Reshaping a minibinder against a Photobacterium isomerase

The target was 5-carboxymethyl-2-hydroxymuconate Delta-isomerase from Photobacterium, with this sequence: MPHCIVEYAKDLETQIDLNELMTTTHFSIFSSGIFEEEDIKTRLVPYDIYRTGTTEKPFVHVTLRILPGRSEQQKDMLSEVLLHHIAAMFNSDIAISVEIEDINQQSYRKYVV

The starting design was an 82-residue minibinder: GQEERVEKFKRFLEISIVSFRRLFKLQDDDEAQEELIENFMRQAKTIQKYFGVDEKDFEKILEEAEKKLREIWEEVKEERKQ

This is the structural model for those sequences.
Amino acid sequence: MPHCIVEYAKDLETQIDLNELMTTTHFSIFSSGIFEEEDIKTRLVPYDIYRTGTTEKPFVHVTLRILPGRSEQQKDMLSEVLLHHIAAMFNSDIAISVEIEDINQQSYRKYVV
Amino acid sequence: GQEERVEKFKRFLEISIVSFRRLFKLQDDDEAQEELIENFMRQAKTIQKYFGVDEKDFEKILEEAEKKLREIWEEVKEERKQ
């Protein structure tokens, strides 16, 4: 069950279509071929106050939480594809990062009506 | 415009397709590889409506994408013979 959290600099809202950022990220995960689309949960979280090291350049940080069992090669491919799809949306100087984390399977629960 | 949406869709697919080389290398089962291609083609149809690409452009883009995927699969099969 992938949970994808896209943290981003709020000032990006004047530069890009947030629906496009959400759908690009969502379908980037889907395009990996290892998840069903209905299992992917994608959401955006804006940050008003932030720093990017010694600068204030805008950022996008993606955390993709998945159930354990995917190989390191699959995770490496996921992060690379996500990074490339998101980077293609920008013409300007931006800090983009992606990380993949395993969910604790034993304590994970979901309910769908 | 429509031309911009088509170019965004093509770029999205191209980025995805390049990653398929890694997927094809993970296994050497022809049936599984056909399933990967079929799943991608089905996924592209779902994705197309979010990019707002007209059906006529979509069909041509998909044909080119499938051709590229099969070329990559053949390249991986040739590399395995080494």
């Amino acid at each position: 069950m992938p949970h994808c959290i896209v943290e981003y600099a709020k000032d990006l809202e004047t530069q890009i279509d947030l629906n496009e950022l959400m759908t690009t990220t969502h379908f980037s995960i889907f395009s990996s071929g290892i998840f069903e689309e209905e299992d992917i949960k994608t959401r955006l979280v804006p940050y008003d106050i932030y720093r990017t090291g010694t600068t204030e350049k805008p950022f996008v940080h993606v955390t993709l939480r998945i159930l354990p069992g995917r190989s390191e090669q699959q995770k490496d491919m996921l992060s690379e594809v996500l990074l490339h799809h998101i980077a293609a949306m920008f013409n300007s100087d931006i800090a983009i990062s992606v990380e993949i984390e395993d969910i604790n399977q034993q304590s994970y629960r979901k309910y769908v009506v | 415009g429509q031309e911009e949406r088509v170019e965004k869709f093509k770029r999205f697919l191209e980025i995805s397709i390049v990653s398929f080389r890694r997927l094809f290398k993970l296994q050497d089962d022809d049936e599984a590889q056909e399933e990967l291609i079929e799943n991608f083609m089905r996924q592209a149809k779902t994705i197309q409506k979010y990019f707002g690409v007209d059906e006529k452009d979509f069909e041509k883009i998909l044909e080119e994408a499938e051709k590229k995927l099969r070329e990559i699969w053949e390249e991986v099969k040739e590399e395995r013979k080494q």

The site lay mainly on helical stretches of the target, from Glu20 to Ser31 and from Gln73 to Ala88. The binder's first helix spanned both stretches, while its second helix rested against the target's Phe27 and Phe30. Every structure and outcome described here came from computational prediction, and none was confirmed by experiment.

In the first trial, replacing the binder's Phe12 with Tyr weakened predicted binding. The original ring, on the first helix, lay against the target's Thr24, Phe27, Ser28 and His85, and the residue also made a backbone hydrogen bond with His85. The variant could not be placed reliably, suggesting that this snug spot accommodates an added hydroxyl poorly. Phe12 stayed.

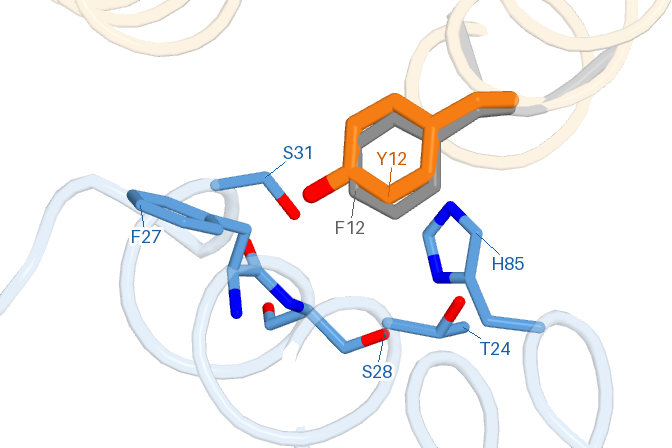
Phe12 to Tyr beside target Thr24, Phe27, Ser28 and His85, with the old side chain in gray, the new one in orange and target residues in blue. Throughout, dashed lines are the polar contacts of just the one model drawn; the text goes by what most predictions agree on, which may be fewer bonds.

The Arg22 to Leu variant, modelled with the target, seemed no different as a binder. Arginine, on the first helix, had formed salt bridges with the target's Asp76 and Glu80 and touched Met77. Leucine instead met Gln73, Gln74 and Met77, while the binder's Leu23 lost Met77. New packing may have offset the lost charge pairing, and the replacement was not kept.

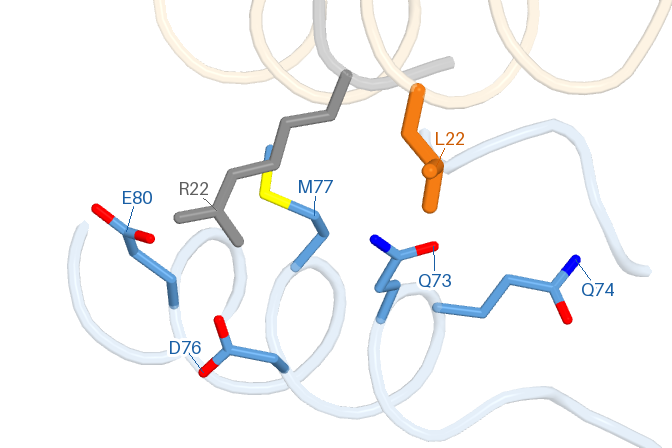
Arg22 to Leu with target Gln73, Gln74, Asp76, Met77 and Glu80.

Changing Phe20 to Asn, also on the first helix, raised predicted affinity. The phenylalanine had only grazed the target's Ser31, and asparagine made no lasting contact, although the binder's Gln43 now reached Ser31. Removing a poorly used ring may have let the neighbours settle, but the contacts offer little explanation. This became the best design so far.

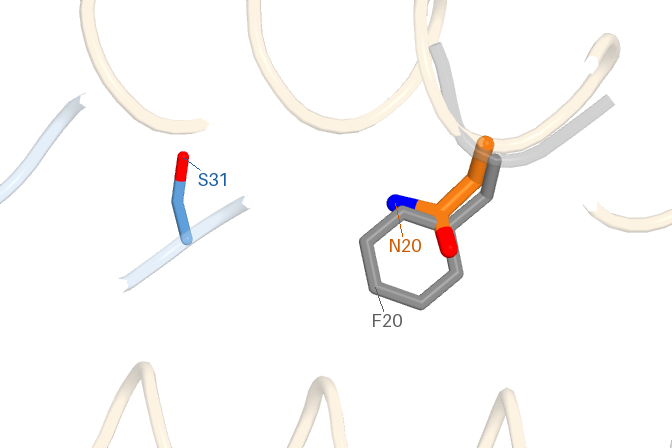
Phe20 to Asn near target Ser31.

Predicted binding after Asn39 to Lys was on par with that of the best design so far. This second-helix position had made no consistent contact, whereas lysine reached the target's loop residue Gly33 and hydrogen-bonded to its backbone. Such a bond from a flexible side chain may barely repay the cost of displacing water. Asn39 remained.

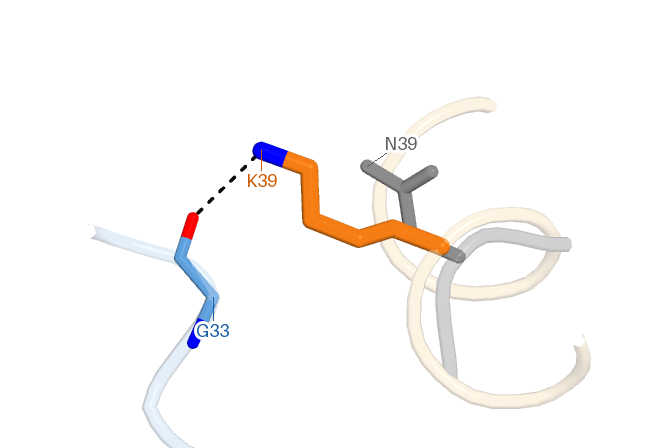
Asn39 to Lys near target Gly33.

When Met41 to Leu and Gln43 to Ile were introduced together on the second helix, predicted binding improved. Position 41 stayed clear of the target. Ile43 gave up glutamine's contact with the target's Ser31 but kept Phe30, a natural partner for a nonpolar side chain. The binder's Ser16 also regained its hydrogen bond to Ser31, and Arg22 its contact with Met77. Both replacements were carried forward, though their contributions could not be separated.

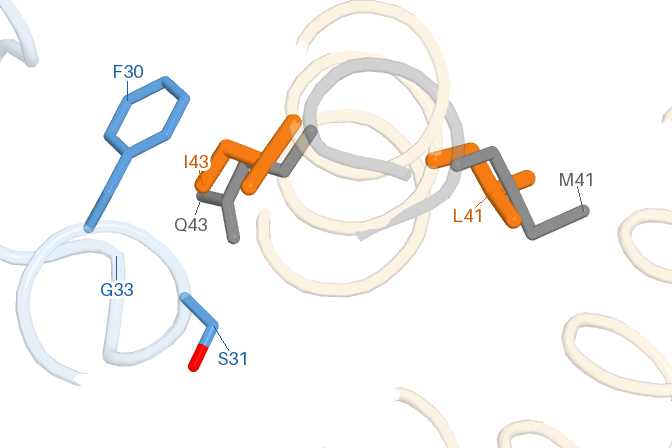
Gln43 to Ile and Met41 to Leu with target Phe30, Ser31 and Gly33.

The Phe12 to Asn variant appeared in the model to be a far weaker binder, and it was dropped. No dependable bound arrangement emerged. A short, polar amide probably could not fill the space that the ring had occupied between the target's Phe27 and His85.

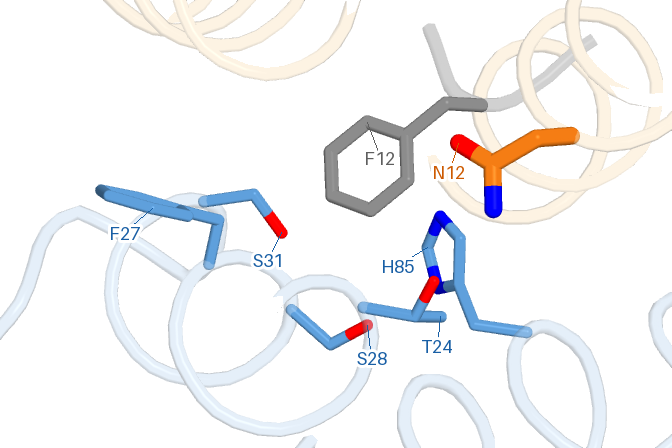
Phe12 to Asn among target Thr24, Phe27, Ser28 and His85.

With Ile15 changed to His and Thr46 to Phe, predicted affinity fell sharply. Ile15, on the first helix, had rested on the target's His84 and His85, and Thr46, on the second, against Phe30. The variant's placement was uncertain. Added polarity at 15 or added bulk at 46 could have been responsible, and neither was retained.

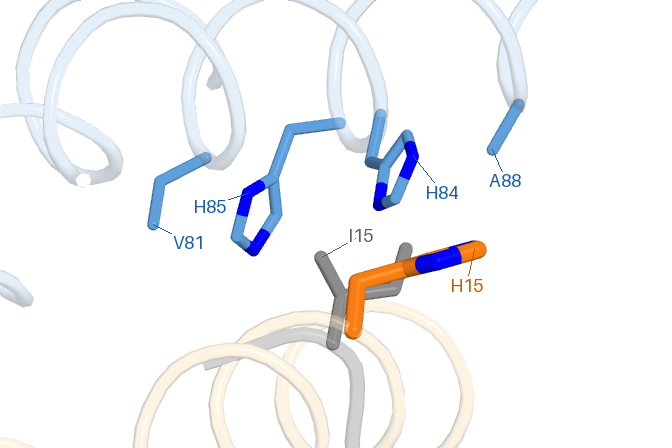
Ile15 to His with target Val81, His84, His85 and Ala88.

Computed binding after Arg11 to Thr roughly matched that of the best design so far. The long first-helix arginine had merely brushed the target's Ala88, and threonine fell short of it. That marginal contact apparently mattered little, and Arg11 was left in place.

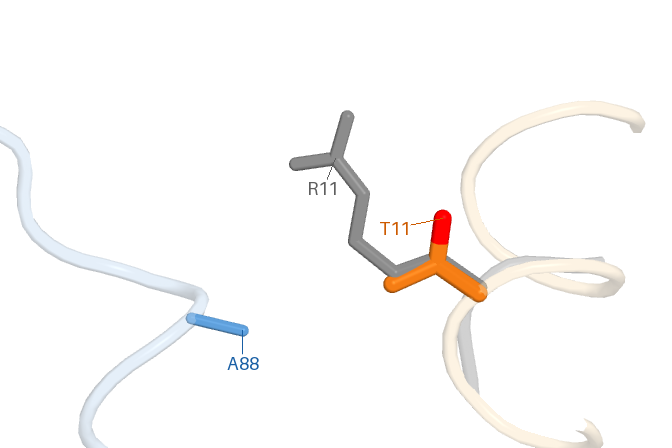
Arg11 to Thr near target Ala88.

When Arg11 to Ile was combined with Phe12 to Met, predicted binding was greatly weakened. Ile11 still only skimmed the target's Ala88. Met12 kept Thr24, Phe27 and His85, including the backbone hydrogen bond, but lost Ser28. Elsewhere, the binder's Lys8 gained packing against Glu20 and its Ser19 lost Val81. Since position 11 had tolerated threonine, the likelier cause was a flexible chain standing in for a flat ring at 12, although this trial did not isolate it. Both were discarded.

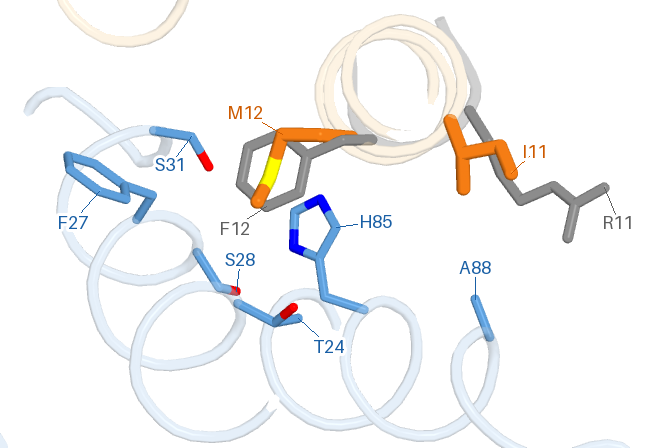
Phe12 to Met and Arg11 to Ile with target Thr24, Phe27, Ser28, His85 and Ala88.

The Tyr50 to Leu variant was also modelled as a much weaker binder and set aside. Both side chains at this second-helix position touched the target's Phe27, but in the variant the binder's Arg22 lost Met77. Leucine may have covered Phe27 less well than tyrosine did, a reminder that keeping a contact need not preserve its quality.

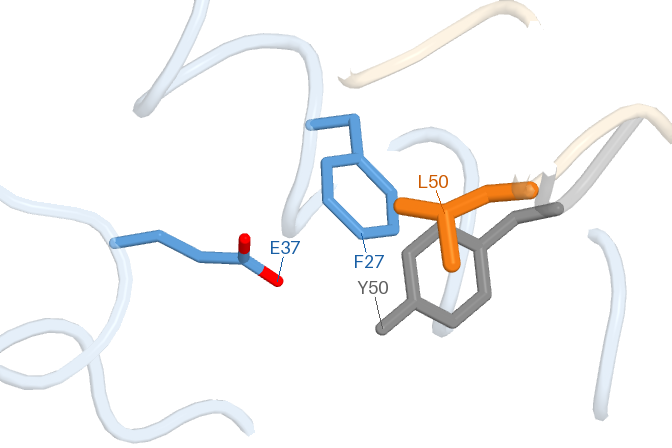
Tyr50 to Leu with target Phe27 and Glu37.

Replacing Asn20 with Tyr raised predicted affinity greatly. Where asparagine had found no regular partner, tyrosine hydrogen-bonded to the backbone of the target's Ser31 and Ser32 and lay against Ser32 and Met77. The binder's Arg22 also gained packing against Asp76. Because the original phenylalanine had scarcely engaged the target, the hydroxyl probably made the difference by anchoring the ring. Tyr20 joined the best design so far.

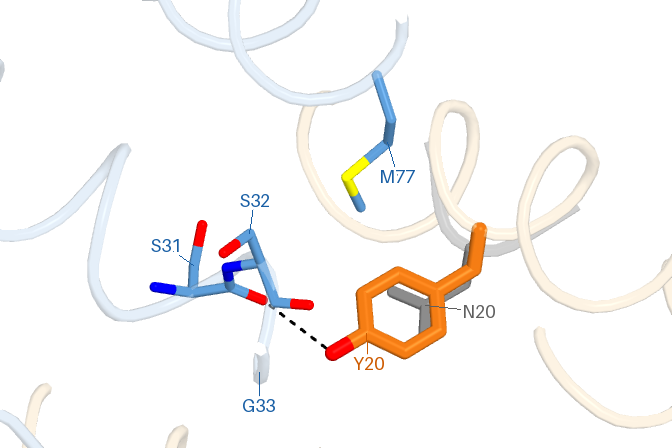
Asn20 to Tyr with target Ser31, Ser32, Gly33 and Met77.

Predicted binding after Arg22 to Lys and Ile47 to Leu was better than that of the best design so far. Lys22 preserved the salt bridges to the target's Asp76 and Glu80 and added packing against Glu80. Leu47, on the second helix, kept Phe27 and Phe30 but left Ser31. New hydrogen bonds linked the binder's Ser19 to Glu80 and its Tyr50 to Glu37, against which Tyr50 now also rested. These conservative replacements may have adjusted the fit of both helices, and they were adopted as a pair.

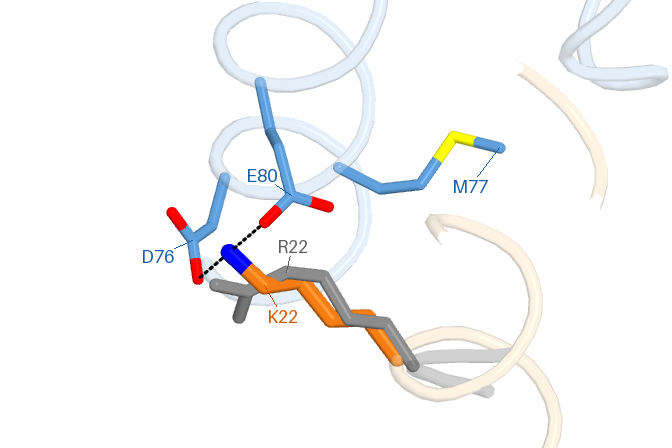
Arg22 to Lys with target Asp76, Met77 and Glu80.

When Tyr50 to Trp was introduced, predicted binding weakened. Tryptophan still met the target's Phe27 but lost tyrosine's packing and hydrogen bond with Glu37, and the binder's Ser19 lost its bond to Glu80. Together with the leucine result, this suggested that tyrosine's particular shape and hydroxyl suited the spot, so it stayed.

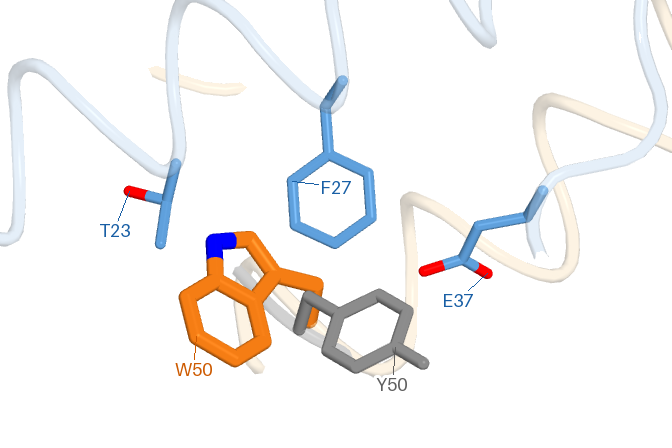
Tyr50 to Trp with target Thr23, Phe27 and Glu37.

The variant carrying Val6 to Ala and Ser16 to Leu, both on the first helix, seemed a far weaker binder in the model. Position 6 touched the target in neither form. Ser16 had hydrogen-bonded to the target's Ser31 and His85, whereas leucine only leaned on Ser31. The binder's Ile43 gained Ser31, but Ser19 lost its Glu80 bond and Val81 contact, and Tyr20 its bond to Ser31. Leucine plausibly crowded a tight polar spot, though an effect of Ala6 on the fold could not be excluded. Neither was kept.

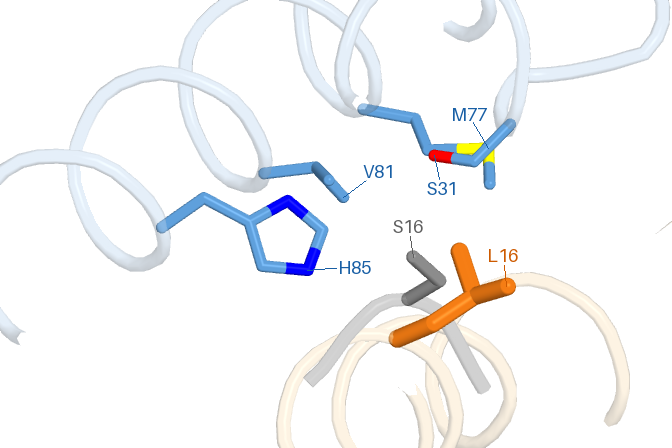
Ser16 to Leu with target Ser31, Met77, Val81 and His85.

With Ser19 changed to Ala, predicted affinity held. This first-helix serine had touched the target's Met77 and Val81 and hydrogen-bonded to Glu80, while alanine simply sat against Met77 and Glu80. The hydrogen bond therefore looked dispensable, perhaps offset by alanine's preference for helices. Ser19 was retained.

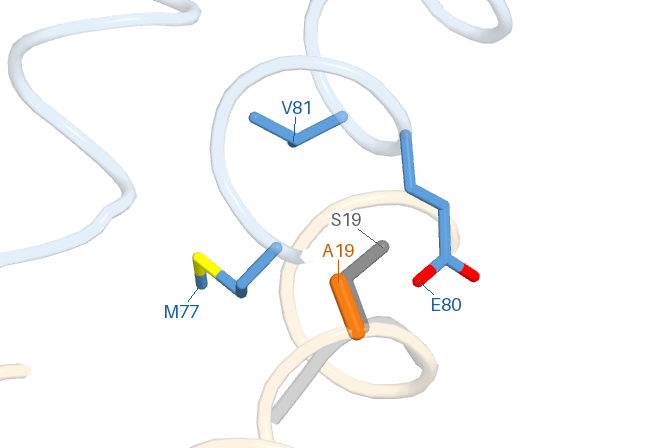
Ser19 to Ala with target Met77, Glu80 and Val81.

Predicted binding after Phe40 to Glu was far worse than that of the best design so far. Either residue at this second-helix position made only glancing contact with the target's Ser31. However, the binder's Tyr20 lost its bonds to the Ser31 and Ser32 backbone, and Ser19 its bond to Glu80. Phe40 probably supported the interface from behind, a job ill suited to a charged side chain, and it stayed.

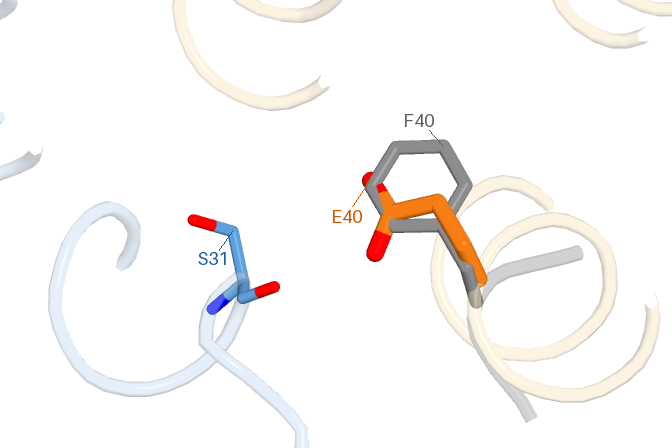
Phe40 to Glu near target Ser31.

When Phe12 to Thr and Tyr20 to Val were introduced together, predicted binding dropped steeply, and the model found no convincing placement. Short, branched side chains had replaced both the ring beside the target's Phe27 and His85 and the one reaching Ser31 and Ser32. Either loss could have contributed, and the pair was abandoned.

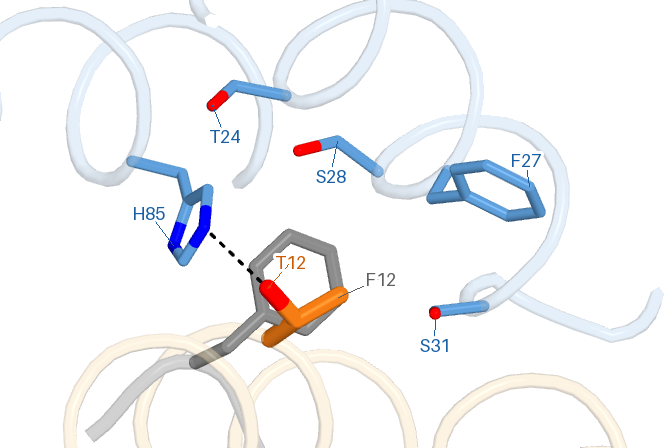
Phe12 to Thr among target Thr24, Phe27, Ser28 and His85.

The variant with Ile15 to Glu and Tyr50 to Arg was modelled as a much weaker binder, with no trustworthy bound structure. Charged groups had displaced the packing against the target's His84 and His85 and the ring against Phe27. Arginine might in principle pair with the target's Glu37, but nothing showed that it did. Blame could not be apportioned, and both were dropped.

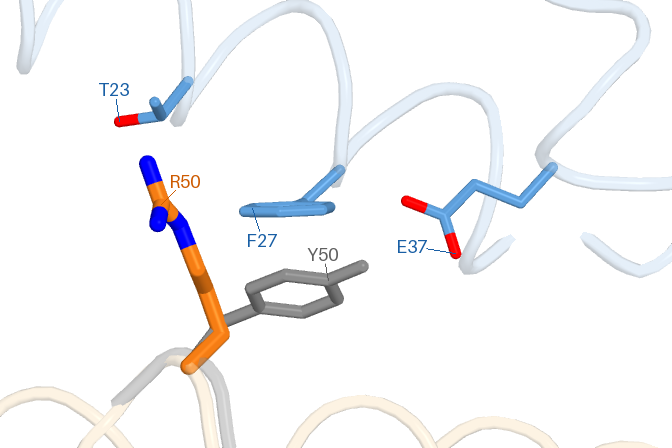
Tyr50 to Arg, laid onto the earlier design's pose, with target Thr23, Phe27 and Glu37.

Changing Ile15 to Lys on its own lowered predicted affinity sharply and again left the placement uncertain. Isoleucine had offered a compact nonpolar surface to the target's His84 and His85, where a charge would probably be costly to bury. This fitted the earlier paired trials that put histidine or glutamate here, and Ile15 remained.

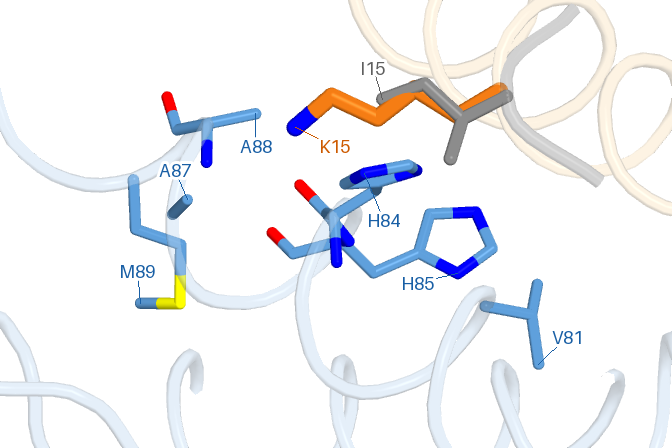
Ile15 to Lys, laid onto the earlier design's pose, with target Val81, His84, His85 and Ala88.

The best design overall came from the twelfth trial and carried Phe20 to Tyr, Arg22 to Lys, Met41 to Leu, Gln43 to Ile and Ile47 to Leu. It had a confidently modelled interface and was predicted to bind far better than the start. Its sequence was: GQEERVEKFKRFLEISIVSYRKLFKLQDDDEAQEELIENFLRIAKTLQKYFGVDEKDFEKILEEAEKKLREIWEEVKEERKQ

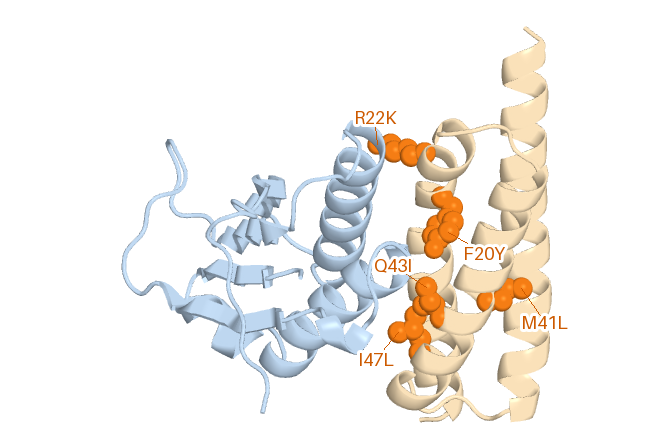
The final complex, with the target in pale blue, the binder in pale orange and side chains that differ from the start as orange spheres.

For this target, the predictions favored a first helix with phenylalanine at 12 between the target's Phe27 and His85, nonpolar isoleucine at 15 against His84 and His85, and tyrosine at 20 bonded to the Ser31 and Ser32 backbone. They also leaned toward a small hydrogen-bonding serine at 16 and lysine at 22 facing the target's Asp76 and Glu80, although both were judged in paired replacements and leucine at 22 had matched arginine.

On the second helix, the predictions favored nonpolar residues at 43 and 47 over the target's Phe27 and Phe30 patch, tyrosine at 50 spanning Phe27 and Glu37, and a supporting phenylalanine at 40. Binder positions 11, 19 and 39 tolerated the single replacements tried. The changes the predictions argued against were swapping the rings at 12 or 50, even for similar ones, placing charge at 15 or 40, and probably adding bulk at 16.